Researcher: The surface in question lies on glycine cleavage system protein H from Bacteroidota: an acidic helix beside a greasy patch of strands and loops. An antibody Fv covers it. Numbering runs sequentially along each chain.

Target sequence: MIYYTTSHEWIHFQTIEATIGITSFRLAGVKQIKGIEFVRVYGFKKRREVLANIQFDNSRFQVRMPVDGNIISINDVDLLVSQNLLLTRPESEGWLVKILVSQPCPRTGLIPLEEYNSIIPLDQKGFPR

Starting design, heavy then light chain: VH: EVQLQESGPSLVKPSQTLSLTCSVTGDSVSSNQWSWIRKFPGNKLEYMGYISSAGKGVYHPSLKSRISITRDTSKNQYYLQLNSVTTEDTATYYCASKNLYVWGAGTTVTVSS VL: DIVLTQSPATLSVTPGDSVSLSCRASQSVGVNLHWYQQKSHESPRLLIKYINYLESGIPSRFSGSGSGTDFTLSINSVETEDFGMYFCQQSPSKLYTFGGGTKLEIK

How does the antibody sit there, and how firm is the evidence?

Modeller: The heavy chain takes the helix. CDR-H2 residues Ser52, Ser53 and Ala54 hydrogen-bond to target Asp78, while Lys56 and Val58 lean on target Val77. In CDR-H3, Tyr101 hydrogen-bonds to target Glu17. The light chain covers the greasy part, with Tyr50 and Tyr53 over target Ile16 and Leu100, and Lys94 forms a salt bridge with target Asp76. Every structure and every verdict on binding here is computed from a modelled interface, not measured.

Researcher: Before I put heavy-chain p.Tyr101Phe/light-chain p.Asn32Trp on the order sheet, tell me: does it hurt binding to the target? Tyr101 hydrogen-bonds to target Glu17; Asn32, in CDR-L1, only grazes target Ile72.

Modeller: Yes, predicted binding suffers badly, and the starting design remains the current lead. The model finds no reliable placement for either new side chain. Phe101 lacks the hydroxyl that could serve Glu17, and Trp32 is far bulkier than Asn; either may contribute, and the pair doesn't separate them.

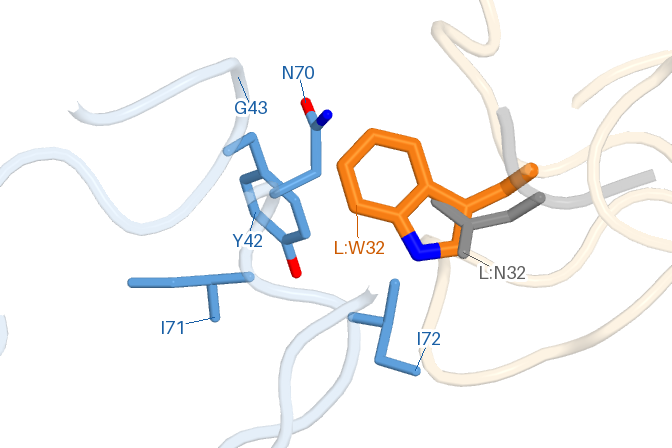
Light-chain p.Asn32Trp near target Tyr42, Gly43, Asn70, Ile71 and Ile72, with the old side chain gray, the new one orange and the target's residues blue. Here and below, any dashes link polar atoms that lie close in one sampled model; some don't hold up in repeat predictions, and the text doesn't count them.

Researcher: I'm planning to introduce heavy-chain p.Gln33Ala/p.Ser53Ala. Gln33, in CDR-H1, brushes target Asn75 and Asp78; Ser53 gives Asp78 a backbone hydrogen bond. What happens to binding?

Modeller: Predicted binding stays put, so the current lead is unchanged. Ala33 loses steady contact with the target, but Ala53 keeps the hydrogen bond to Asp78. That fits a bond made by the backbone, which doesn't need the serine hydroxyl.

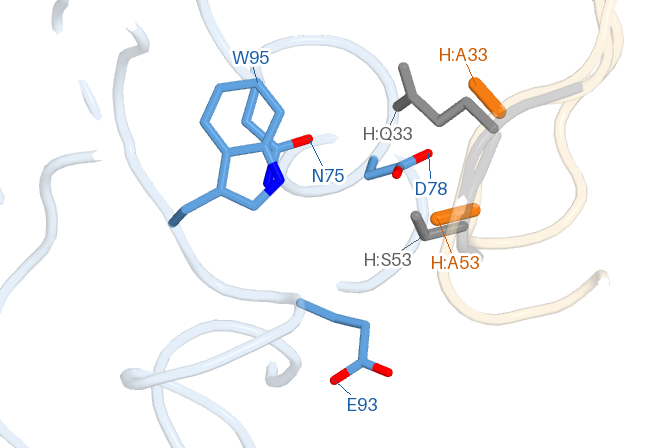
Heavy-chain p.Ser53Ala and p.Gln33Ala near target Asn75, Asp78, Glu93 and Trp95.

Researcher: I would like to ask, if you don't mind, whether light-chain p.Lys94Leu is bad news for the binding of the binder. This CDR-L3 lysine pairs with target Asp76 and lies against target Val77.

Modeller: Neither good nor bad, by the prediction; the current lead stays. Leu94 has no charge to pair with Asp76 and only skims it. The salt bridge seems to add little in this context, though the contacts don't show what makes up for it.

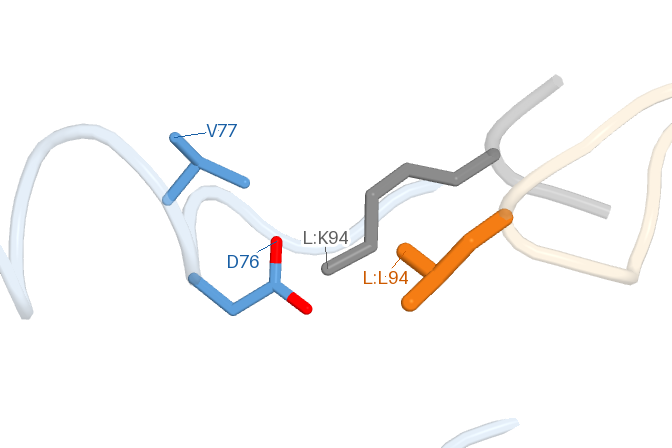
Light-chain p.Lys94Leu near target Asp76 and Val77.

Researcher: Tell me plainly whether heavy-chain p.Val58Tyr/light-chain p.Lys94Leu helps or harms the binder's binding. Val58 touches target Val77, and Lys94 has the Asp76 salt bridge.

Modeller: It harms predicted binding, and the current lead holds. Tyr58 still reaches Val77, but heavy-chain Lys56 loses its contact there, and Leu94 merely skims Asp76. Since Leu94 alone is near neutral on this same lead, suspicion falls on Tyr58, whose larger ring may crowd its neighbour.

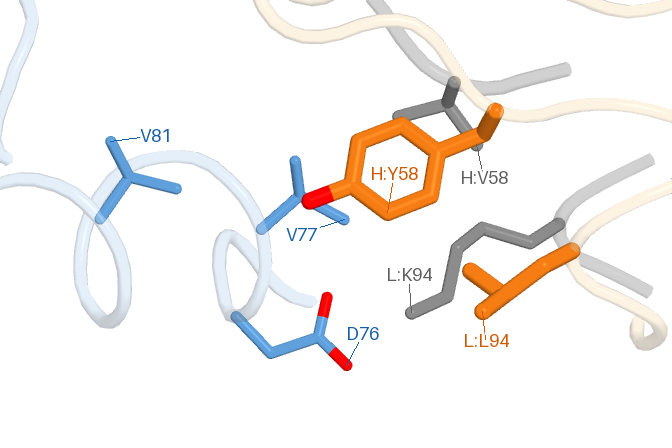
Heavy-chain p.Val58Tyr and light-chain p.Lys94Leu near target Asp76, Val77 and Val81.

Researcher: Before I put light-chain p.Tyr50His on the order sheet, does it hurt binding to the target? Tyr50, in CDR-L2, touches target Ile16, Glu17, Ile72 and Leu100, and hydrogen-bonds to Glu17.

Modeller: No, it's predicted to be essentially neutral, and the current lead stands. His50 keeps the Glu17 hydrogen bond and the contacts with Ile72 and Leu100, but gives up Ile16. Histidine is also a polar aromatic residue, which probably lets it stand in for tyrosine.

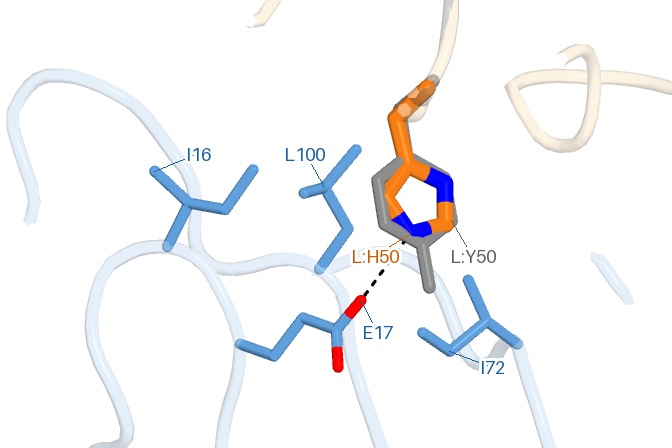
Light-chain p.Tyr50His near target Ile16, Glu17, Ile72 and Leu100.

Researcher: I'm planning to introduce light-chain p.Tyr50Arg/p.Lys94Ile. That replaces the same tyrosine, along with the lysine facing Asp76. What happens to binding?

Modeller: Predicted binding decreases sharply; the current lead is kept. Neither Arg50 nor Ile94 gets a trustworthy placement, so there are no new contacts to interpret. Arginine could in principle attract Glu17, but a charged chain probably suits the neighbouring Ile72 and Leu100 poorly. The share due to Ile94 is unresolved.

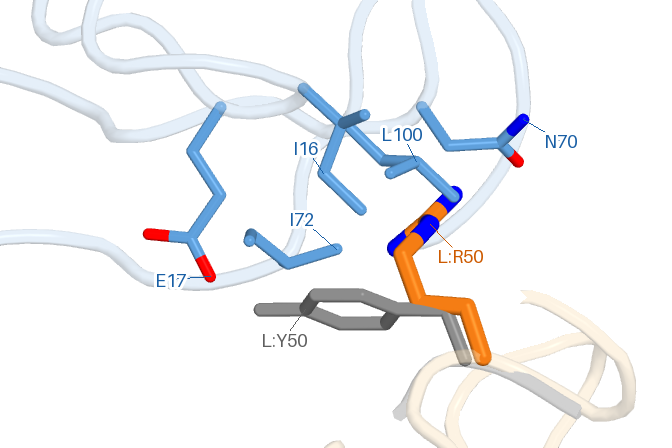
Light-chain p.Tyr50Arg, laid onto the earlier design's pose, near target Ile16, Glu17, Asn70, Ile72 and Leu100.

Researcher: I would like to ask whether heavy-chain p.Tyr50Leu/light-chain p.Tyr53Met is bad news for the binder. Heavy-chain Tyr50 grazes target Val77; light-chain Tyr53 touches target Ile16, Leu100 and Gln103.

Modeller: Yes, it's bad news by the prediction, and the current lead remains. Leu50 makes fuller contact with Val77, and Met53 keeps Ile16 and Leu100 but drops Gln103. Heavy-chain Gln33 gains a hydrogen bond to Asp78, yet Ala54, Lys56 and light-chain Val31 each lose a contact. The gains may not cover those losses; which replacement is responsible stays open.

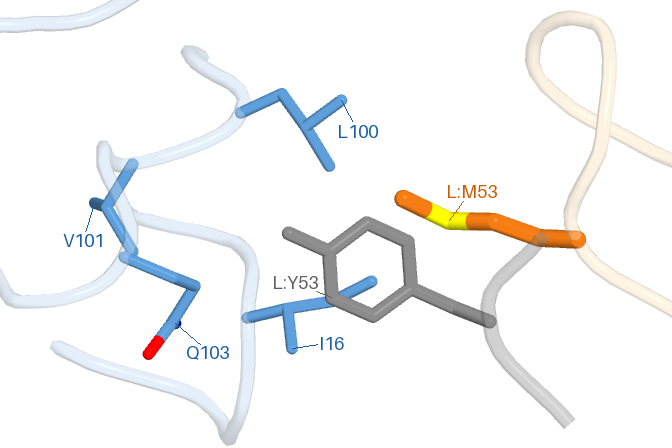
Light-chain p.Tyr53Met near target Ile16, Leu100, Val101 and Gln103.

Researcher: Tell me plainly whether heavy-chain p.Ala54Arg/light-chain p.Tyr50Val helps or harms the binder's binding. Ala54 touches Asp78 and gives it a backbone hydrogen bond; Tyr50 is the light-chain residue at Glu17.

Modeller: It harms predicted binding severely, so the current lead doesn't move. The model can't place Arg54 or Val50 with confidence. Opposite charge near Asp78 evidently doesn't rescue the pair, and Val50 has no side-chain group to hydrogen-bond with Glu17. The contacts can't divide the blame.

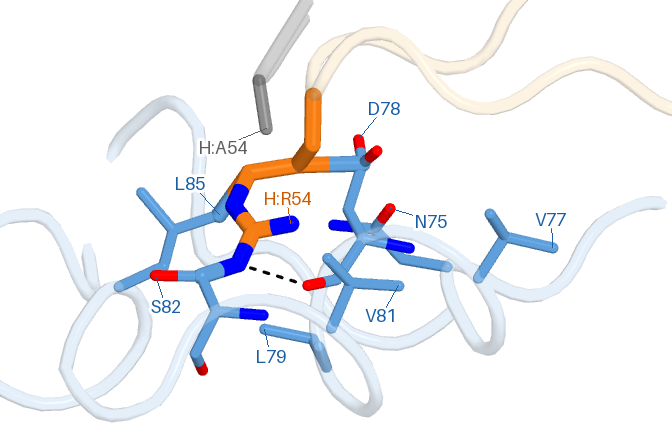
Heavy-chain p.Ala54Arg near target Asn75, Val77, Asp78, Leu79, Val81, Ser82 and Leu85.

Researcher: Before I put light-chain p.Pro92Ile on the order sheet, does it hurt binding to the target? Pro92, in CDR-L3, barely meets target Tyr42.

Modeller: No, it's predicted to help, and this design becomes the current lead. Ile92 now rests firmly against Tyr42. Nearby, light-chain Asn32 touches Ile72 and its side chain hydrogen-bonds to that residue's backbone, while the Lys94 side chain does the same with the backbone of target Ile74. The likely reason is that isoleucine offers the tyrosine ring more nonpolar surface.

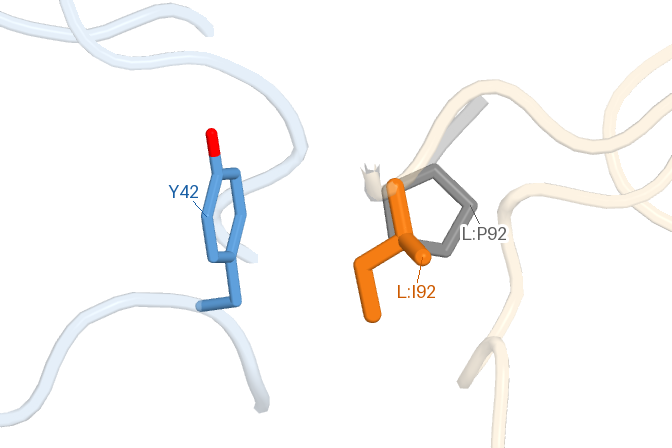
Light-chain p.Pro92Ile near target Tyr42.

Researcher: I'm planning to introduce heavy-chain p.Val58Ile/light-chain p.Tyr53Phe on that lead. Val58 now only skims Val77; Tyr53 touches Ile16 and Leu100. What happens to binding?

Modeller: Predicted binding stays put, and the Ile92 design is still the current lead. Ile58 makes firmer contact with Val77, and Phe53 covers Ile16, Leu100 and Gln103. Heavy-chain Ser53 gains a hydrogen bond to Asp78, but light-chain Tyr50 loses Ile16. Both replacements preserve nonpolar character, which may be why the pair is tolerated.

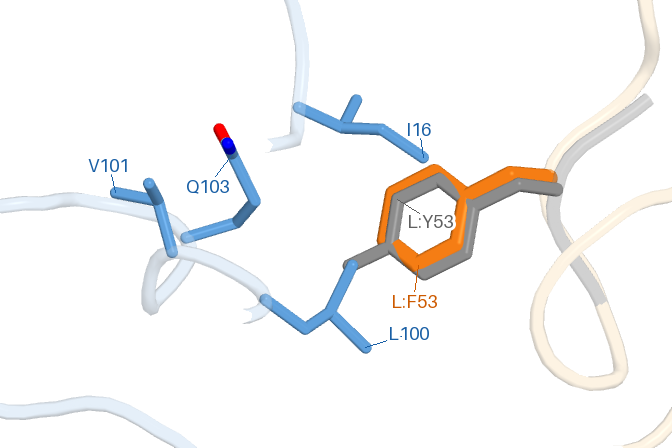
Light-chain p.Tyr53Phe near target Ile16, Leu100, Val101 and Gln103.

Researcher: I would like to ask whether heavy-chain p.Ser52Phe is bad news for the binder. Ser52 hydrogen-bonds to target Asp78 through its side chain.

Modeller: Yes, the prediction is bad news; the current lead stays. Phe52 spreads over Asp78, Val81 and Ser82, but its own hydrogen bond is gone. Ala54 also loses both its contacts with Asp78, though Gln33 gains a hydrogen bond there. A large nonpolar ring is probably a poor exchange for a small polar group beside an acid.

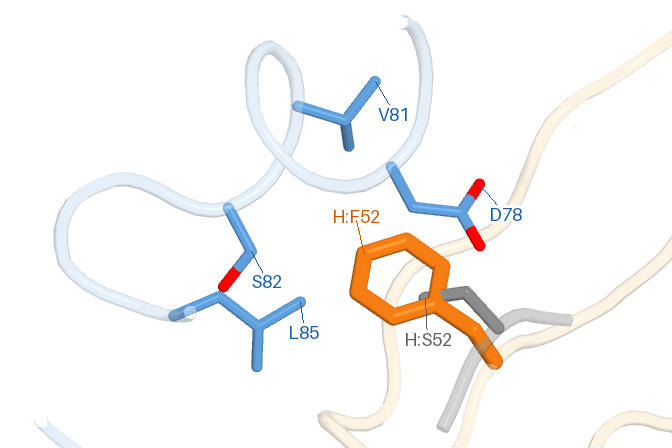
Heavy-chain p.Ser52Phe, with the old binder laid onto the new pose, near target Asp78, Val81, Ser82 and Leu85.

Researcher: Tell me plainly whether light-chain p.Tyr50Leu helps or harms the binder's binding. Tyr50 hydrogen-bonds to Glu17 and touches Ile16, Ile72 and Leu100.

Modeller: Neither, really, in the prediction, so the current lead carries on. Leu50 loses the hydrogen bond and Ile16 but still covers Glu17, Ile72 and Leu100. New hydrogen bonds from heavy-chain Gln33 and Ser53 to Asp78 may offset the loss.

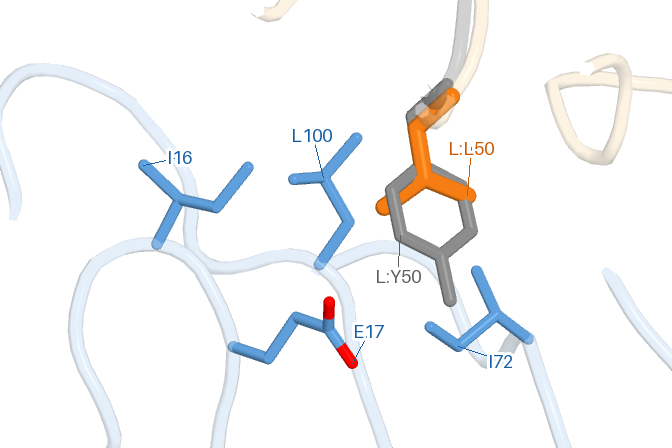
Light-chain p.Tyr50Leu near target Ile16, Glu17, Ile72 and Leu100.

Researcher: Before I put heavy-chain p.Ser52Tyr on the order sheet, does it hurt binding to the target? It replaces the serine bonded to Asp78, this time with a ring that carries a hydroxyl.

Modeller: Yes, predicted binding suffers, and the current lead is retained. Tyr52 touches Val77, Asp78 and Val81, but makes no hydrogen bond in the model. Ala54 again loses its hold on Asp78, as it does with Phe52. Size looks like the shared problem.

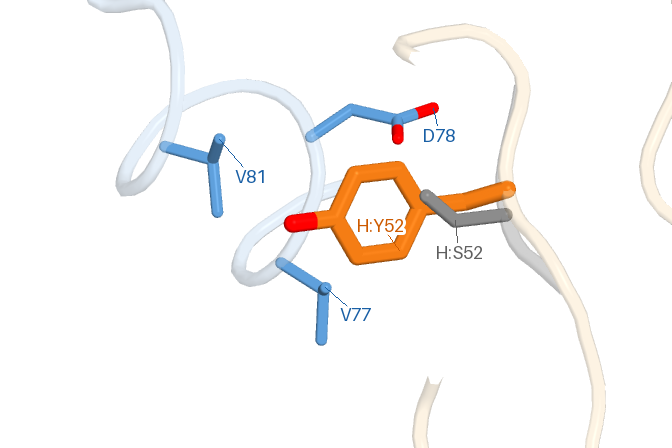
Heavy-chain p.Ser52Tyr near target Val77, Asp78 and Val81.

Researcher: I'm planning to introduce light-chain p.Ser91Arg/p.Lys94Glu. Ser91 grazes Ile72; Lys94 holds Asp76, Val77 and the backbone of Ile74. What happens to binding?

Modeller: Predicted binding decreases, and the current lead stays in place. Arg91 still only grazes Ile72, while Glu94 puts a negative charge close to Asp76. Repulsion between like charges is a plausible reason, though Arg91 isn't tested separately.

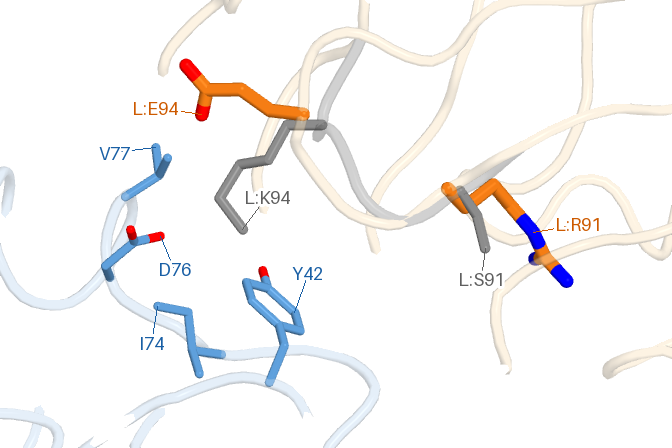
Light-chain p.Lys94Glu and p.Ser91Arg near target Tyr42, Ile74, Asp76 and Val77.

Researcher: I would like to ask whether heavy-chain p.Ala54Val/light-chain p.Gly30Tyr is bad news for the binder. Ala54 touches and hydrogen-bonds to Asp78; Gly30, in CDR-L1, has no steady contact.

Modeller: No, it's good news by the prediction, and the pair is carried forward as the current lead. Val54 keeps its contact with Asp78 without the backbone hydrogen bond, while Tyr30 reaches target Tyr42 and Gly43. The added aromatic surface beside Tyr42 may help, but the two replacements aren't separated.

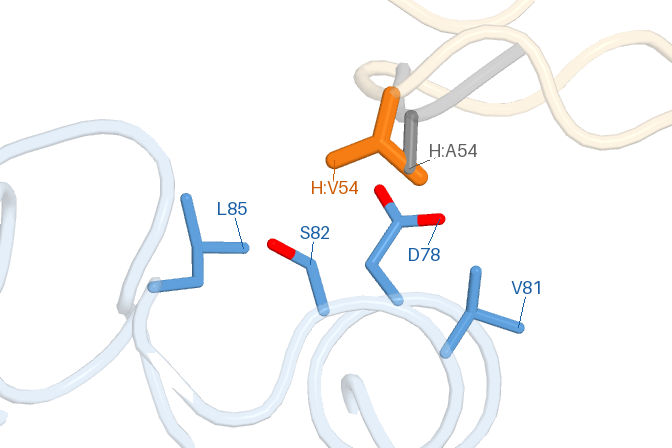
Heavy-chain p.Ala54Val near target Asp78, Val81, Ser82 and Leu85.

Researcher: Tell me plainly whether heavy-chain p.Ser53Tyr/light-chain p.Lys94Ser helps or harms the binder's binding. Ser53 offers Asp78 its backbone; Lys94 holds Asp76, Val77 and the Ile74 backbone.

Modeller: It harms predicted binding, so the current lead survives. Tyr53 keeps the backbone hydrogen bond and adds contacts with Asp78, Glu93 and Trp95, but Ser94 reaches nothing steadily. Losing the lysine's charge and length may outweigh the new aromatic contacts, though the pair leaves that unproven.

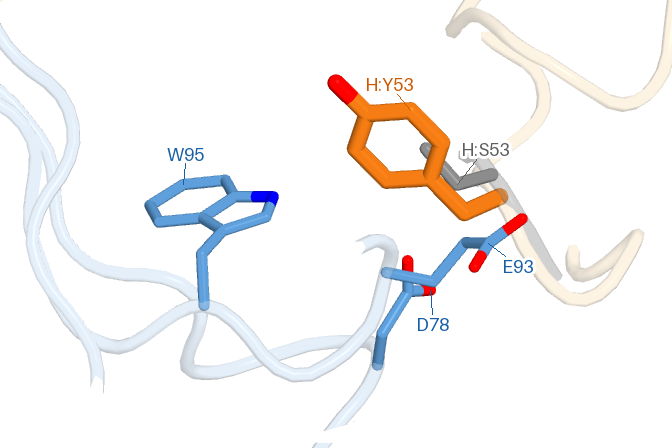
Heavy-chain p.Ser53Tyr near target Asp78, Glu93 and Trp95.

Researcher: Before I put heavy-chain p.Ser53Ala on the order sheet, does it hurt binding to the target? Only the serine hydroxyl goes.

Modeller: No, it's predicted to be essentially neutral, and the current lead is unchanged. Ala53 makes the same backbone hydrogen bond to Asp78, so the hydroxyl appears dispensable.

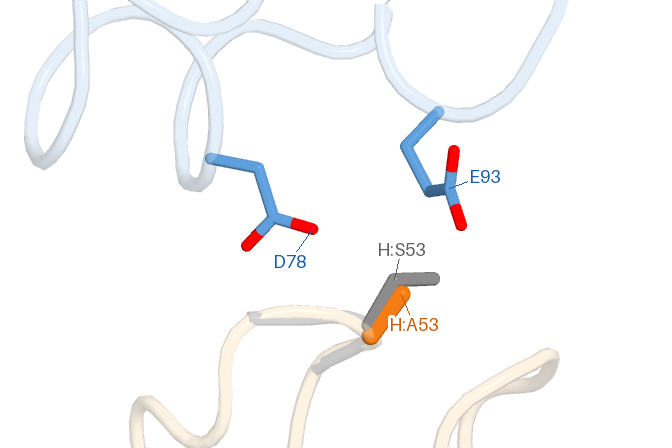
Heavy-chain p.Ser53Ala near target Asp78 and Glu93.

Researcher: Which design finishes as the overall best?

Modeller: The one carrying light-chain p.Pro92Ile and p.Gly30Tyr with heavy-chain p.Ala54Val. Its predicted binding is far better than the starting design's.

Final design, heavy then light chain: VH: EVQLQESGPSLVKPSQTLSLTCSVTGDSVSSNQWSWIRKFPGNKLEYMGYISSVGKGVYHPSLKSRISITRDTSKNQYYLQLNSVTTEDTATYYCASKNLYVWGAGTTVTVSS VL: DIVLTQSPATLSVTPGDSVSLSCRASQSVYVNLHWYQQKSHESPRLLIKYINYLESGIPSRFSGSGSGTDFTLSINSVETEDFGMYFCQQSISKLYTFGGGTKLEIK

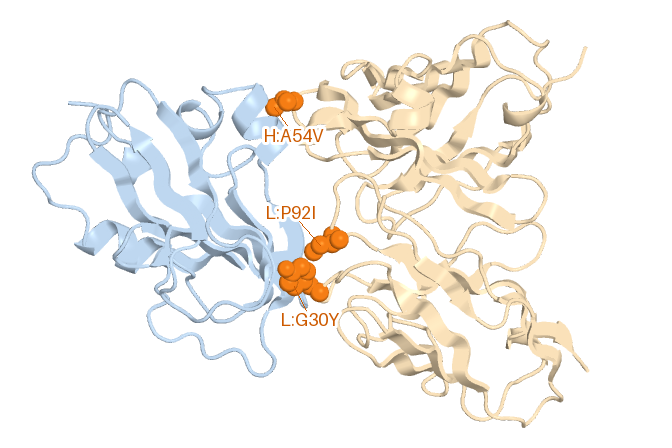
The whole final complex, target pale blue and binder pale orange, with the side chains that differ from the start as orange spheres.

Researcher: So what does this target want from a binder?

Modeller: At the helix, the predictions favor a small polar residue at heavy-chain 52, where serine bonds to Asp78 and both large aromatics score worse. Position 53 accepts serine or alanine because its backbone does the work. Valine at 54 belongs to a favorable pair, arginine to a very poor one. At 58, valine is safe, isoleucine is tolerated in a pair, and tyrosine looks risky.

On the greasy side, light-chain 50 should cover Ile72 and Leu100; tyrosine, histidine and leucine all serve, while arginine and valine appear only in failing pairs. Position 53 suits tyrosine, with phenylalanine tolerated in a pair. Isoleucine at 92 is the clearest gain, giving Tyr42 a nonpolar partner, and Tyr30 may add to it.

Lysine at light-chain 94 complements Asp76. Leucine is tolerated there in the starting design, but a negative charge is best avoided. Keeping heavy-chain Tyr101 bonded to Glu17 is prudent, although its loss is tested only alongside Trp32. These are modelled preferences; whether any of these designs really binds is unknown.